# A nanobody against a gammaproteobacterial carrier domain, substitution by substitution

The surface covered by this nanobody is a mostly helical patch, edged by loops, on a carrier domain-containing protein from Gammaproteobacteria. All structures and binding effects described here are computed; none is measured.

Target sequence: MTDYQEYLDFLYSALAFQNKKQLVLSEDTALVADMGLSSLEVMEFIEKIEDHFDISIPLNILPDVNTIGDLAKKVRELNL

Starting nanobody: EVQLVESGGGLVQAGGSLRLSCVASGIISSDSLMAWYRQPPGNERDWVATIIRESTHYADSVKGRFTVSRDNAKNTLYLQMNSLEPEDTATYYCWDLDNQIWGQGTLVTVSS

The predicted pose of the binder on its target:
């Protein structure tokens, strides 16, 4: 069993430099709509996650990942 | 508001070629990630190819046969499909990350 909060906490820390508006991040925070990340920033964020967990995130899921929580759930599934 | 419209699909014999187009009805940033996906009949959506600026990426199943490109002056994303196989049969969709929008799809049928 994997602690979902541990995935969220890492994702929050990995977004620290991109969080220029200093939003209070939550699992419901949208990467594009709320944080305003560019396509390049989204891909950089994904690379940080892949490096940290030593996983490969398939590009097939990108249209389904809107919020930090969406991504955290997918990363947890891949890392189980 | 931006809309994406795919075209160029059709029936083609194995070994043939098709070029798909995806025209945006509004302005899309040249830096936006755009991609092609496909949904084979009765199956889940599969990633095909991605372009961001000059960088291109391909699924292993299409690498070497398909080429993604964009013409920013025409607001158009292209997918050149060569050496088509029956397994390439699907509805092909374009997608834009910055606007988070899909096109309505264009059907490609590859006969053996």
């Amino acid at each position: 069993m994997t602690d979902y909060q541990e995935y969220l906490d890492f994702l929050y820390s990995a977004l620290a430099f991109q969080n220029k508006k200093q939003l209070v991040l939550s699992e419901d925070t949208a990467l594009v709509a709320d944080m305003g990340l560019s396509s390049l920033e989204v891909m950089e964020f994904i690379e940080k996650i892949e490096d940290h967990f030593d996983i490969s995130i398939p590009l097939n899921i990108l249209p389904d990942v809107n919020t930090i929580g969406d991504l955290a759930k997918k990363v947890r599934e891949l890392n189980l | 508001e931006v809309q994406l419209v795919e075209s160029g699909g059709g029936l083609v014999q194995a070994g043939g070629s098709l070029r798909l187009s995806c025209v945006a009805s509004g302005i899309i940033s040249s830096d936006s990630l755009m991609a092609w996906y496909r949904q084979p009949p009765g199956n889940e959506r599969d990633w095909v190819a991605t372009i961001i600026r000059e960088s291109t990426h391909y699924a292993d199943s299409v690498k070497g046969r398909f080429t993604v490109s964009r013409d920013n002056a025409k607001n158009t994303l292209y997918l050149q499909m060569n050496s088509l196989e029956p397994e390439d049969t699907a509805t092909y969709y374009c997608w834009d990350l910055d606007n988070q929008i899909w096109g309505q799809g264009t059907l490609v049928t590859v006969s053996s």

Numbering is sequential along each chain, not an antibody scheme. The patch has two neighbouring parts. Around the target's Ser39, Leu40, Val42 and Met43 sit the binder's CDR residues Leu33, Ile52, Arg53, Leu97 and Asp98. The target's stretch from Leu59 to Asp64 meets Trp95 of CDR3 and the framework residues Tyr37, Arg45, Trp47 and Trp102.

Each candidate is built on the running best, initially this starting nanobody, and compared with it.

## D31L and D98Y

Against the running best, D31L with D98Y is predicted to make a much poorer binder. Asp31 in CDR1 only grazes the target's Ser39, while Asp98 in CDR3 hydrogen-bonds to it. Both carboxylates give way to larger, more hydrophobic groups, but the candidate has no reliable pose to show which matters.

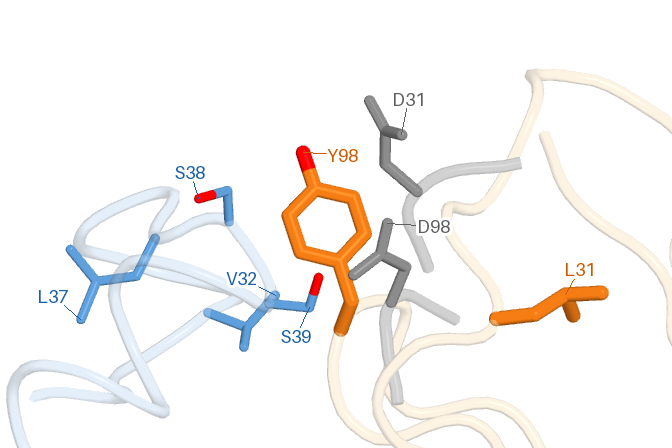
D31L and D98Y near the target's Val32, Leu37, Ser38 and Ser39, with old side chains gray, new ones orange and target residues blue. Each close-up shows one of several predicted models, with close polar atoms joined by dashes; the text counts only contacts that most of the models share.

## D98H

The binder takes D98H alone, and predicted binding is about the same. Histidine gives up the hydrogen bond to the target's Ser39 and only brushes that residue and Val32. Aspartate's bond therefore seems dispensable in this background, and we keep the starting design.

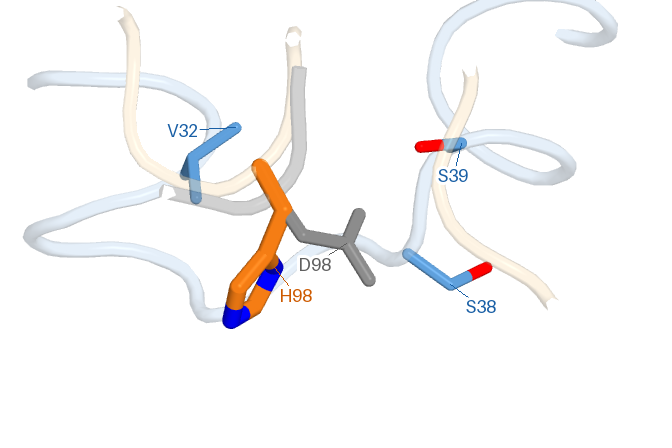
D98H beside the target's Val32, Ser38 and Ser39.

## L97D and D98E

The pair L97D and D98E sharply reduces predicted affinity. Leu97 in CDR3 rests against the target's Ser39 and Val42, and its neighbour Asp98 bonds to Ser39. No dependable complex emerges. Putting a carboxylate against valine is a plausible cost, though the longer acid at 98 may contribute.

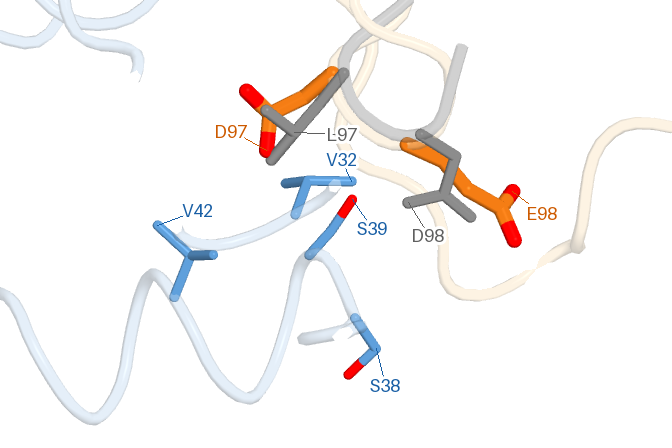
L97D and D98E with the target's Val32, Ser38, Ser39 and Val42.

## L33I and I52L

The predicted change in binding for L33I with I52L is a decrease. Leu33 in CDR1 lies against the target's Met43 and bonds through its backbone to Ser39; Ile52 in CDR2 contacts Ser39 and Leu40. These swaps only move a branch point in each side chain, yet the pose becomes uncertain, suggesting that shape matters at one or both sites.

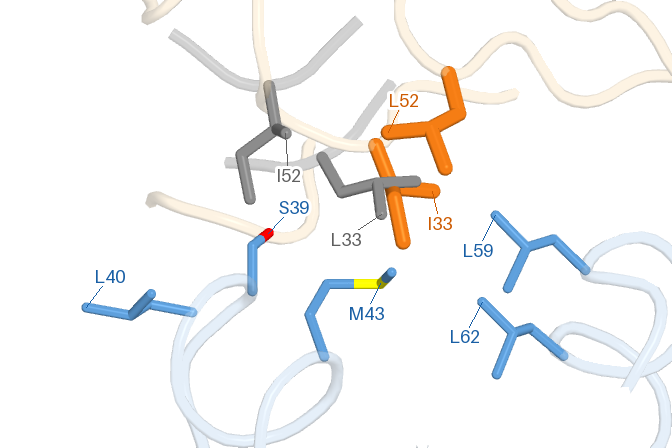
L33I and I52L among the target's Ser39, Leu40, Met43, Leu59 and Leu62.

## Q100F

Q100F gives a better binder in the prediction. Gln100 in CDR3 leans on the target's Val32, whereas phenylalanine settles against Pro63, Val65 and Asn66. Aromatic rings stack well on proline, and the added nonpolar contact probably explains the gain. This becomes the running best.

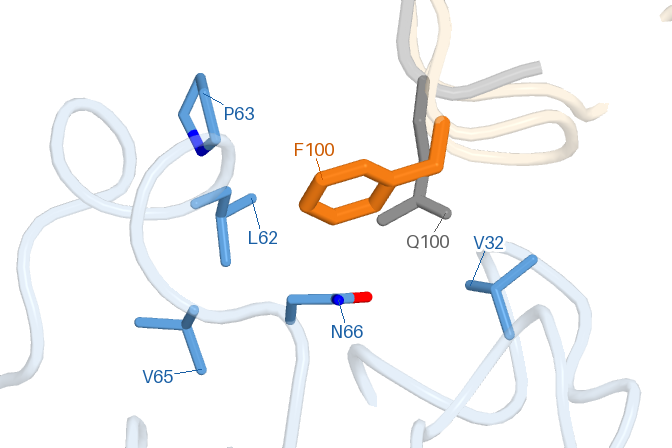
Q100F with the target's Val32, Leu62, Pro63, Val65 and Asn66.

## L97I and D98E

Compared with the new running best, L97I with D98E is expected to bind far more weakly. Isoleucine keeps the target's Val42 but loses Ser39. Asp98, which here bonds to both backbone and side chain of Ser39, becomes a glutamate that merely skims Val32. Elsewhere, binder Ile52 gains contact with Ser39, while Asp31 and His57 leave the target's Leu40 and Leu59. The CDR3 loop's loosened hold on Ser39 is a likely cause.

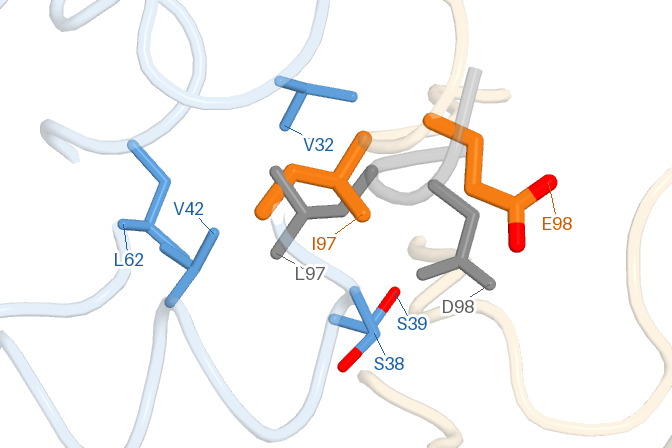
L97I and D98E near the target's Val32, Ser38, Ser39, Val42 and Leu62.

## D31I and S32P

With D31I and S32P in CDR1, the modelled outcome is a steep decline. In the running best, Asp31 touches the target's Leu40, and Ser32 lightly meets Ser39. The candidate cannot be placed reliably. Proline could distort the backbone just before Leu33, but its effect cannot be separated from the isoleucine's.

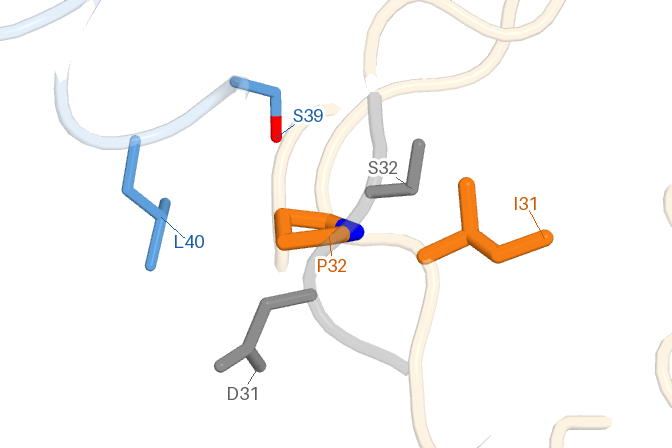
D31I and S32P beside the target's Ser39 and Leu40.

## I52L and D98Q

Together, I52L and D98Q greatly enhance predicted affinity. Leu52, like the isoleucine in this background, makes only glancing contact with the target's Ser39 and Leu40. Gln98 keeps a hydrogen bond to Ser39 and adds contact with Ser38; its neutral amide can both donate and accept bonds. Binder Trp47 gains a backbone hydrogen bond with the target's Asn60, while Asp31 and His57 lose Leu40 and Leu59. Neither substitution can take sole credit, and both are carried forward.

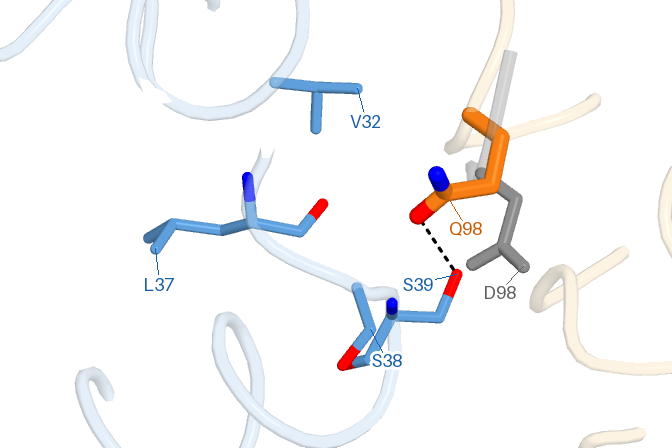
D98Q with the target's Val32, Leu37, Ser38 and Ser39.

## H57N and N99L

For H57N with N99L, computed binding increases. Neither position, in CDR2 and CDR3 respectively, has a steady target contact before or after. Binder Gln98 does gain packing against the target's Ser39, so an indirect effect on loop shape is possible, but the contacts do not really explain the result. Both substitutions join the running best.

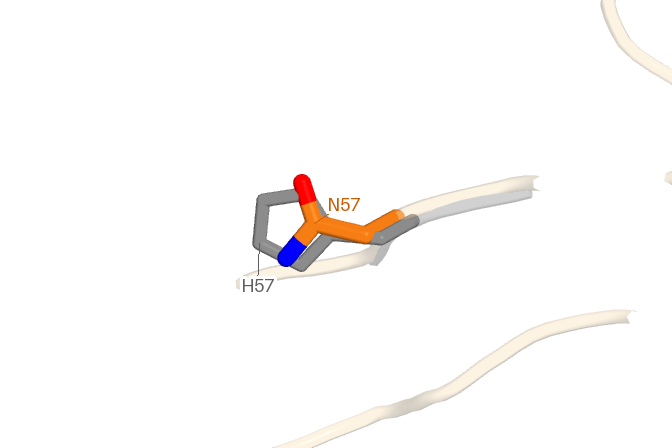
H57N, with no target residue close enough to be drawn.

## L33G

L33G yields a far worse predicted binder, with no trustworthy pose. Glycine could in principle keep Leu33's backbone bond to the target's Ser39, but it has nothing to lay against Met43. I infer that the side chain matters, by filling that space or by steadying the loop.

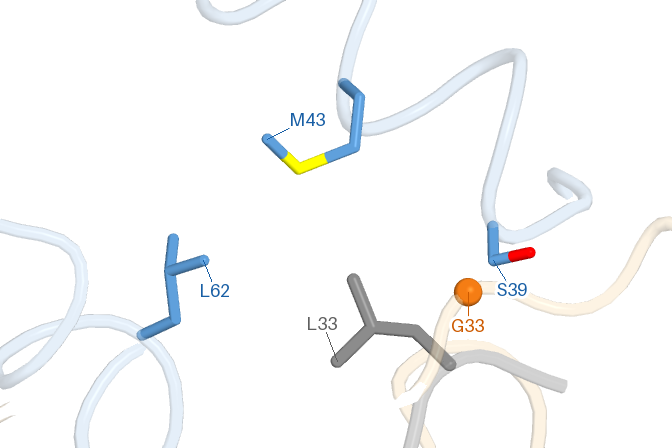
L33G near the target's Ser39, Met43 and Leu62.

## L52P and L97I

Relative to the running best, L52P with L97I is predicted to leave a much poorer binder. Both leucines contact the target's Ser39, and Leu97 also reaches Val42. The new complex is too uncertain to read. Proline may strain CDR2, and isoleucine at 97 has already appeared in another unfavourable pair, so either could be responsible.

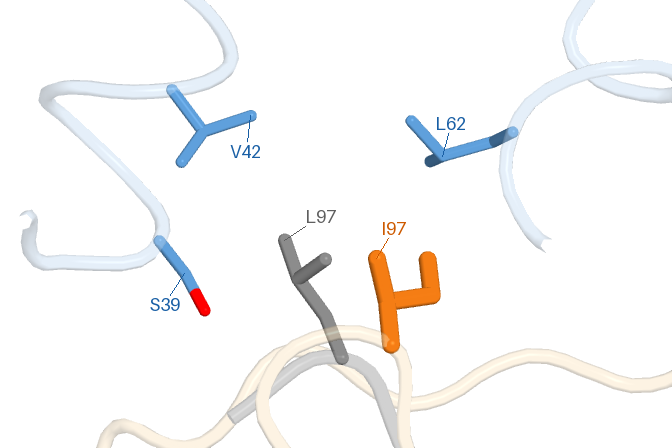
L97I laid onto the earlier design's pose, with the target's Ser39, Val42 and Leu62.

## W95L and L97N

Changing CDR3 by W95L and L97N brings a large decline in predicted binding. Trp95 spreads across the target's Leu62 and Pro63, and Leu97 covers Ser39 and Val42. Shrinking one and making the other polar presumably weakens both hydrophobic contacts, although there is no credible pose to confirm it.

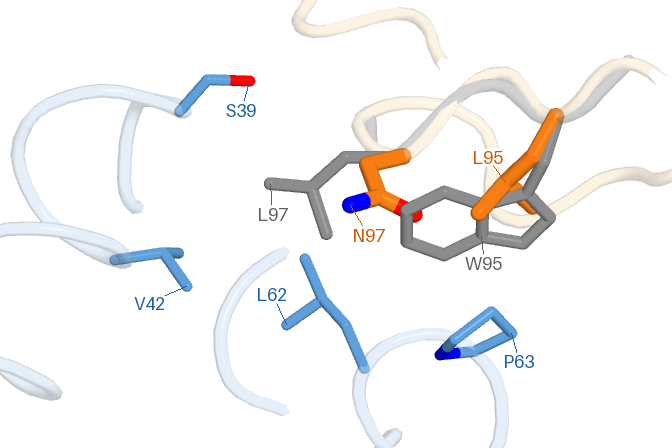
W95L and L97N laid onto the earlier design's pose, with the target's Ser39, Val42, Leu62 and Pro63.

## L97Q and F100Q

The variant with L97Q and F100Q has much lower computed affinity. Gln97 contacts and hydrogen-bonds to the target's Ser39 but abandons Val42, while binder Gln98 loses its bonds and packing to that same serine. Gln100 only brushes the target's Pro63, Val65 and Asn66, where phenylalanine sat firmly. The new polar bond appears to be poor compensation.

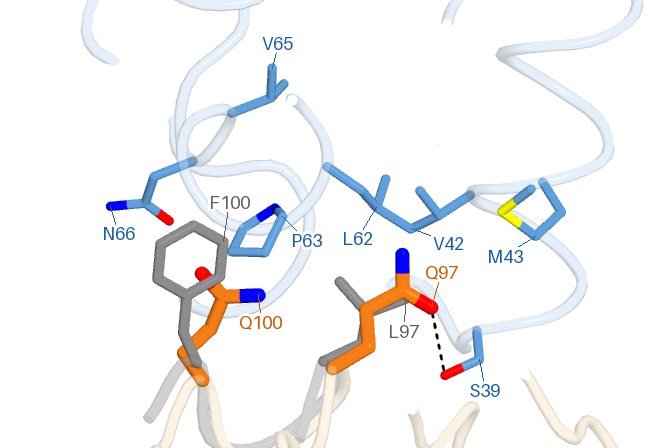
L97Q and F100Q with the target's Ser39, Val42, Pro63, Val65 and Asn66.

## L33T

The predicted effect of L33T on binding is a large decrease, and the pose is unresolved. Threonine is shorter and more polar than leucine and probably cannot cover the target's Met43. Like the isoleucine tried here earlier, it also branches next to the backbone, which might disturb the main-chain bond to Ser39.

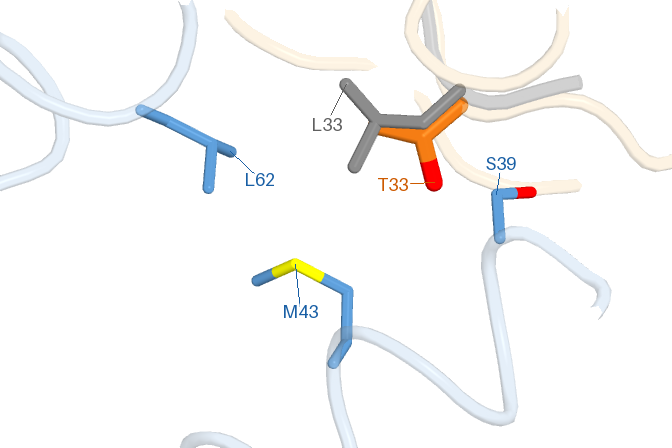
L33T beside the target's Ser39, Met43 and Leu62.

## L52N

L52N makes a much worse binder in the calculation. Leu52 has only a modest contact, with the target's Ser39, yet a polar residue of similar size leaves no convincing complex. The position seems to need hydrophobic character, perhaps because the target's Leu40 is close, or to support CDR2 itself.

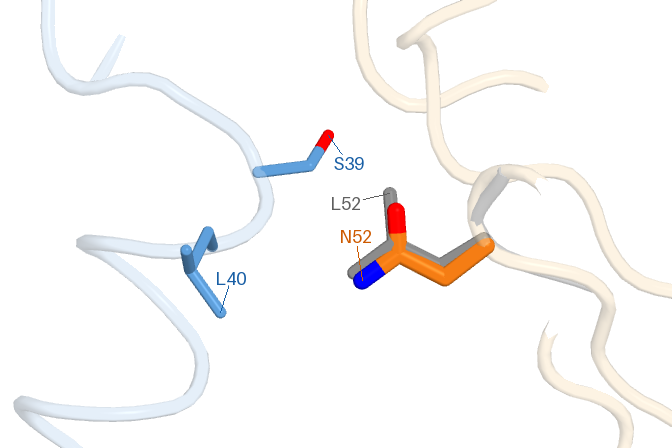
L52N laid onto the earlier design's pose, with the target's Ser39 and Leu40.

## S32H and L33F

Against the running best, S32H with L33F is predicted to leave binding essentially unchanged. His32 grazes the target's Ser39, as serine does. Phe33 keeps the backbone bond to Ser39 and the contact with Met43, and also reaches Leu62. Binder Asp31 gains a backbone bond with Ser39, Leu52 shifts from Ser39 to Leu40, and Gln98 loses its packing against Ser39. Gains and losses seem to cancel, and the running best stands.

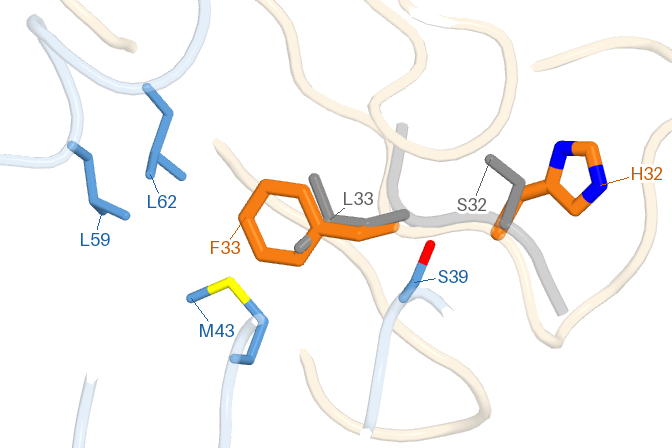
S32H and L33F with the target's Ser39, Met43, Leu59 and Leu62.

## Q98E and F100Q

The binder receives Q98E and F100Q, and predicted binding declines. Glutamate retains the contacts with the target's Ser38 and Ser39, including hydrogen bonds to Ser39, but loses glutamine's bond to the Leu37 backbone, plausibly because a carboxylate cannot donate one. Gln100 leaves Pro63 and only skims Val32, Val65 and Asn66. Binder Leu97 also trades the target's Ser39 for Leu62. Either substitution could account for the drop.

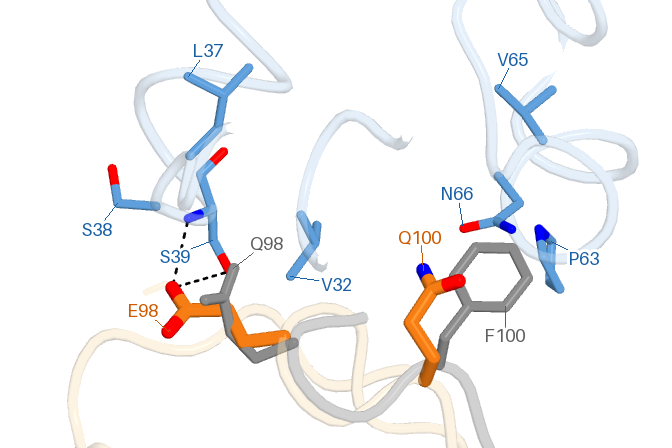
Q98E and F100Q with the target's Leu37, Ser38, Ser39, Pro63, Val65 and Asn66.

## L52M

L52M is about neutral for predicted affinity. Methionine keeps leucine's contact with the target's Ser39 and extends to Leu40. Set beside the asparagine result, this suggests that the site wants a hydrophobic side chain but gains little from extra reach. Leucine stays.

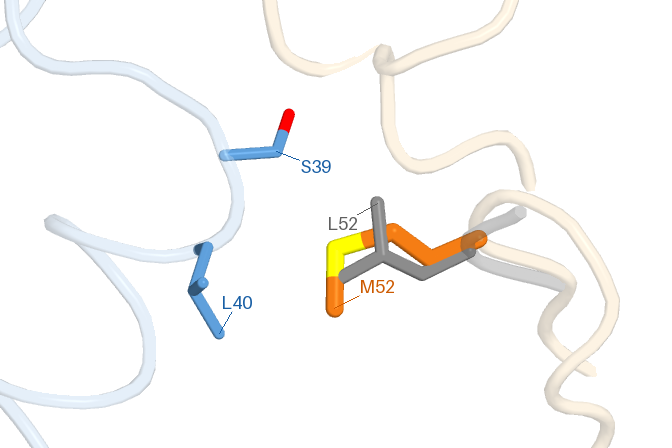
L52M beside the target's Ser39 and Leu40.

## L33W and W95I

For L33W with W95I, modelled binding falls sharply, and no pose is reliable. Tryptophan may be too bulky for Leu33's place against the target's Met43, while isoleucine offers much less surface than Trp95 to Leu62 and Pro63. The two possible costs cannot be told apart.

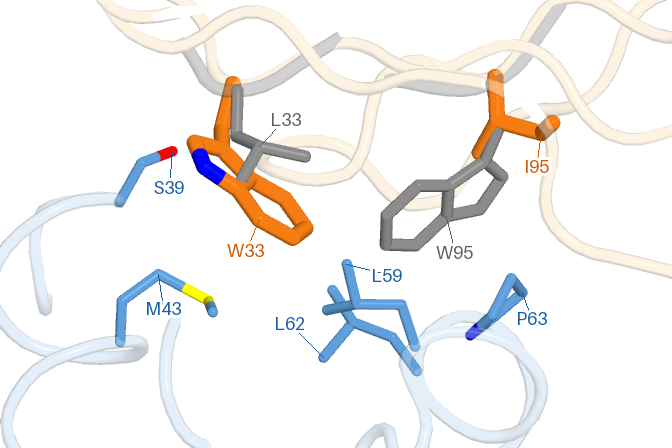
L33W and W95I laid onto the earlier design's pose, with the target's Ser39, Met43, Leu62 and Pro63.

## The final design

The best design overall carries I52L, H57N, D98Q, N99L and Q100F. It is predicted to bind far better than the start, and its interface is modelled with confidence.

Final sequence: EVQLVESGGGLVQAGGSLRLSCVASGIISSDSLMAWYRQPPGNERDWVATILRESTNYADSVKGRFTVSRDNAKNTLYLQMNSLEPEDTATYYCWDLQLFIWGQGTLVTVSS

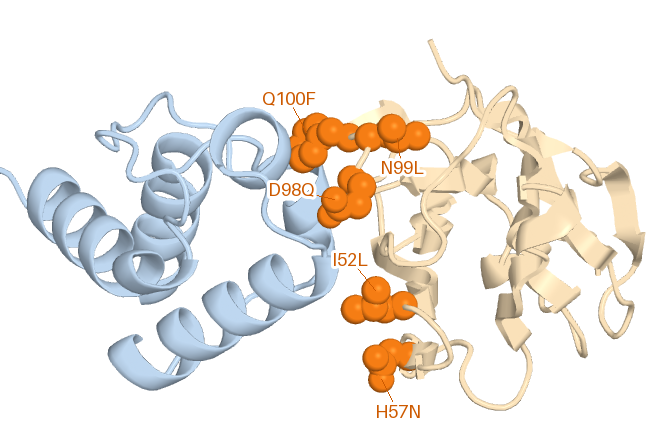
The whole final complex, with the target pale blue, the binder pale orange and side chains that differ from the start as orange spheres.

## What this target wants

Around the target's Ser39, the predictions favor hydrogen bonds flanked by hydrophobic side chains. Binder position 33 bonds through its backbone and needs enough nonpolar bulk to cover Met43: leucine serves, as does phenylalanine alongside His32. Position 52 takes leucine or methionine. Position 97 does best as leucine against Val42, although its replacements were only tried in pairs. Glutamine at 98, introduced with Leu52, engages the target's Leu37 to Ser39.

Around the target's Pro63, the predictions favor aromatics. Phe100 is the clearest single gain, and both pairs that remove Trp95 fare badly. The untested framework completes this side: Tyr37, Arg45 and Trp47 hydrogen-bond with the target's Leu59 or Asn60, Arg45 forms a salt bridge with Asp64, and Trp102 lies against Pro63. Binder Asn57 and Leu99 help as a pair, without steady target contact.

The predictions argue against glycine or threonine at 33 and asparagine at 52. On the weaker evidence of paired substitutions, they also discourage proline at 32 or 52, isoleucine or polar residues at 97, glutamate at 98, and giving up the aromatic rings at 95 and 100.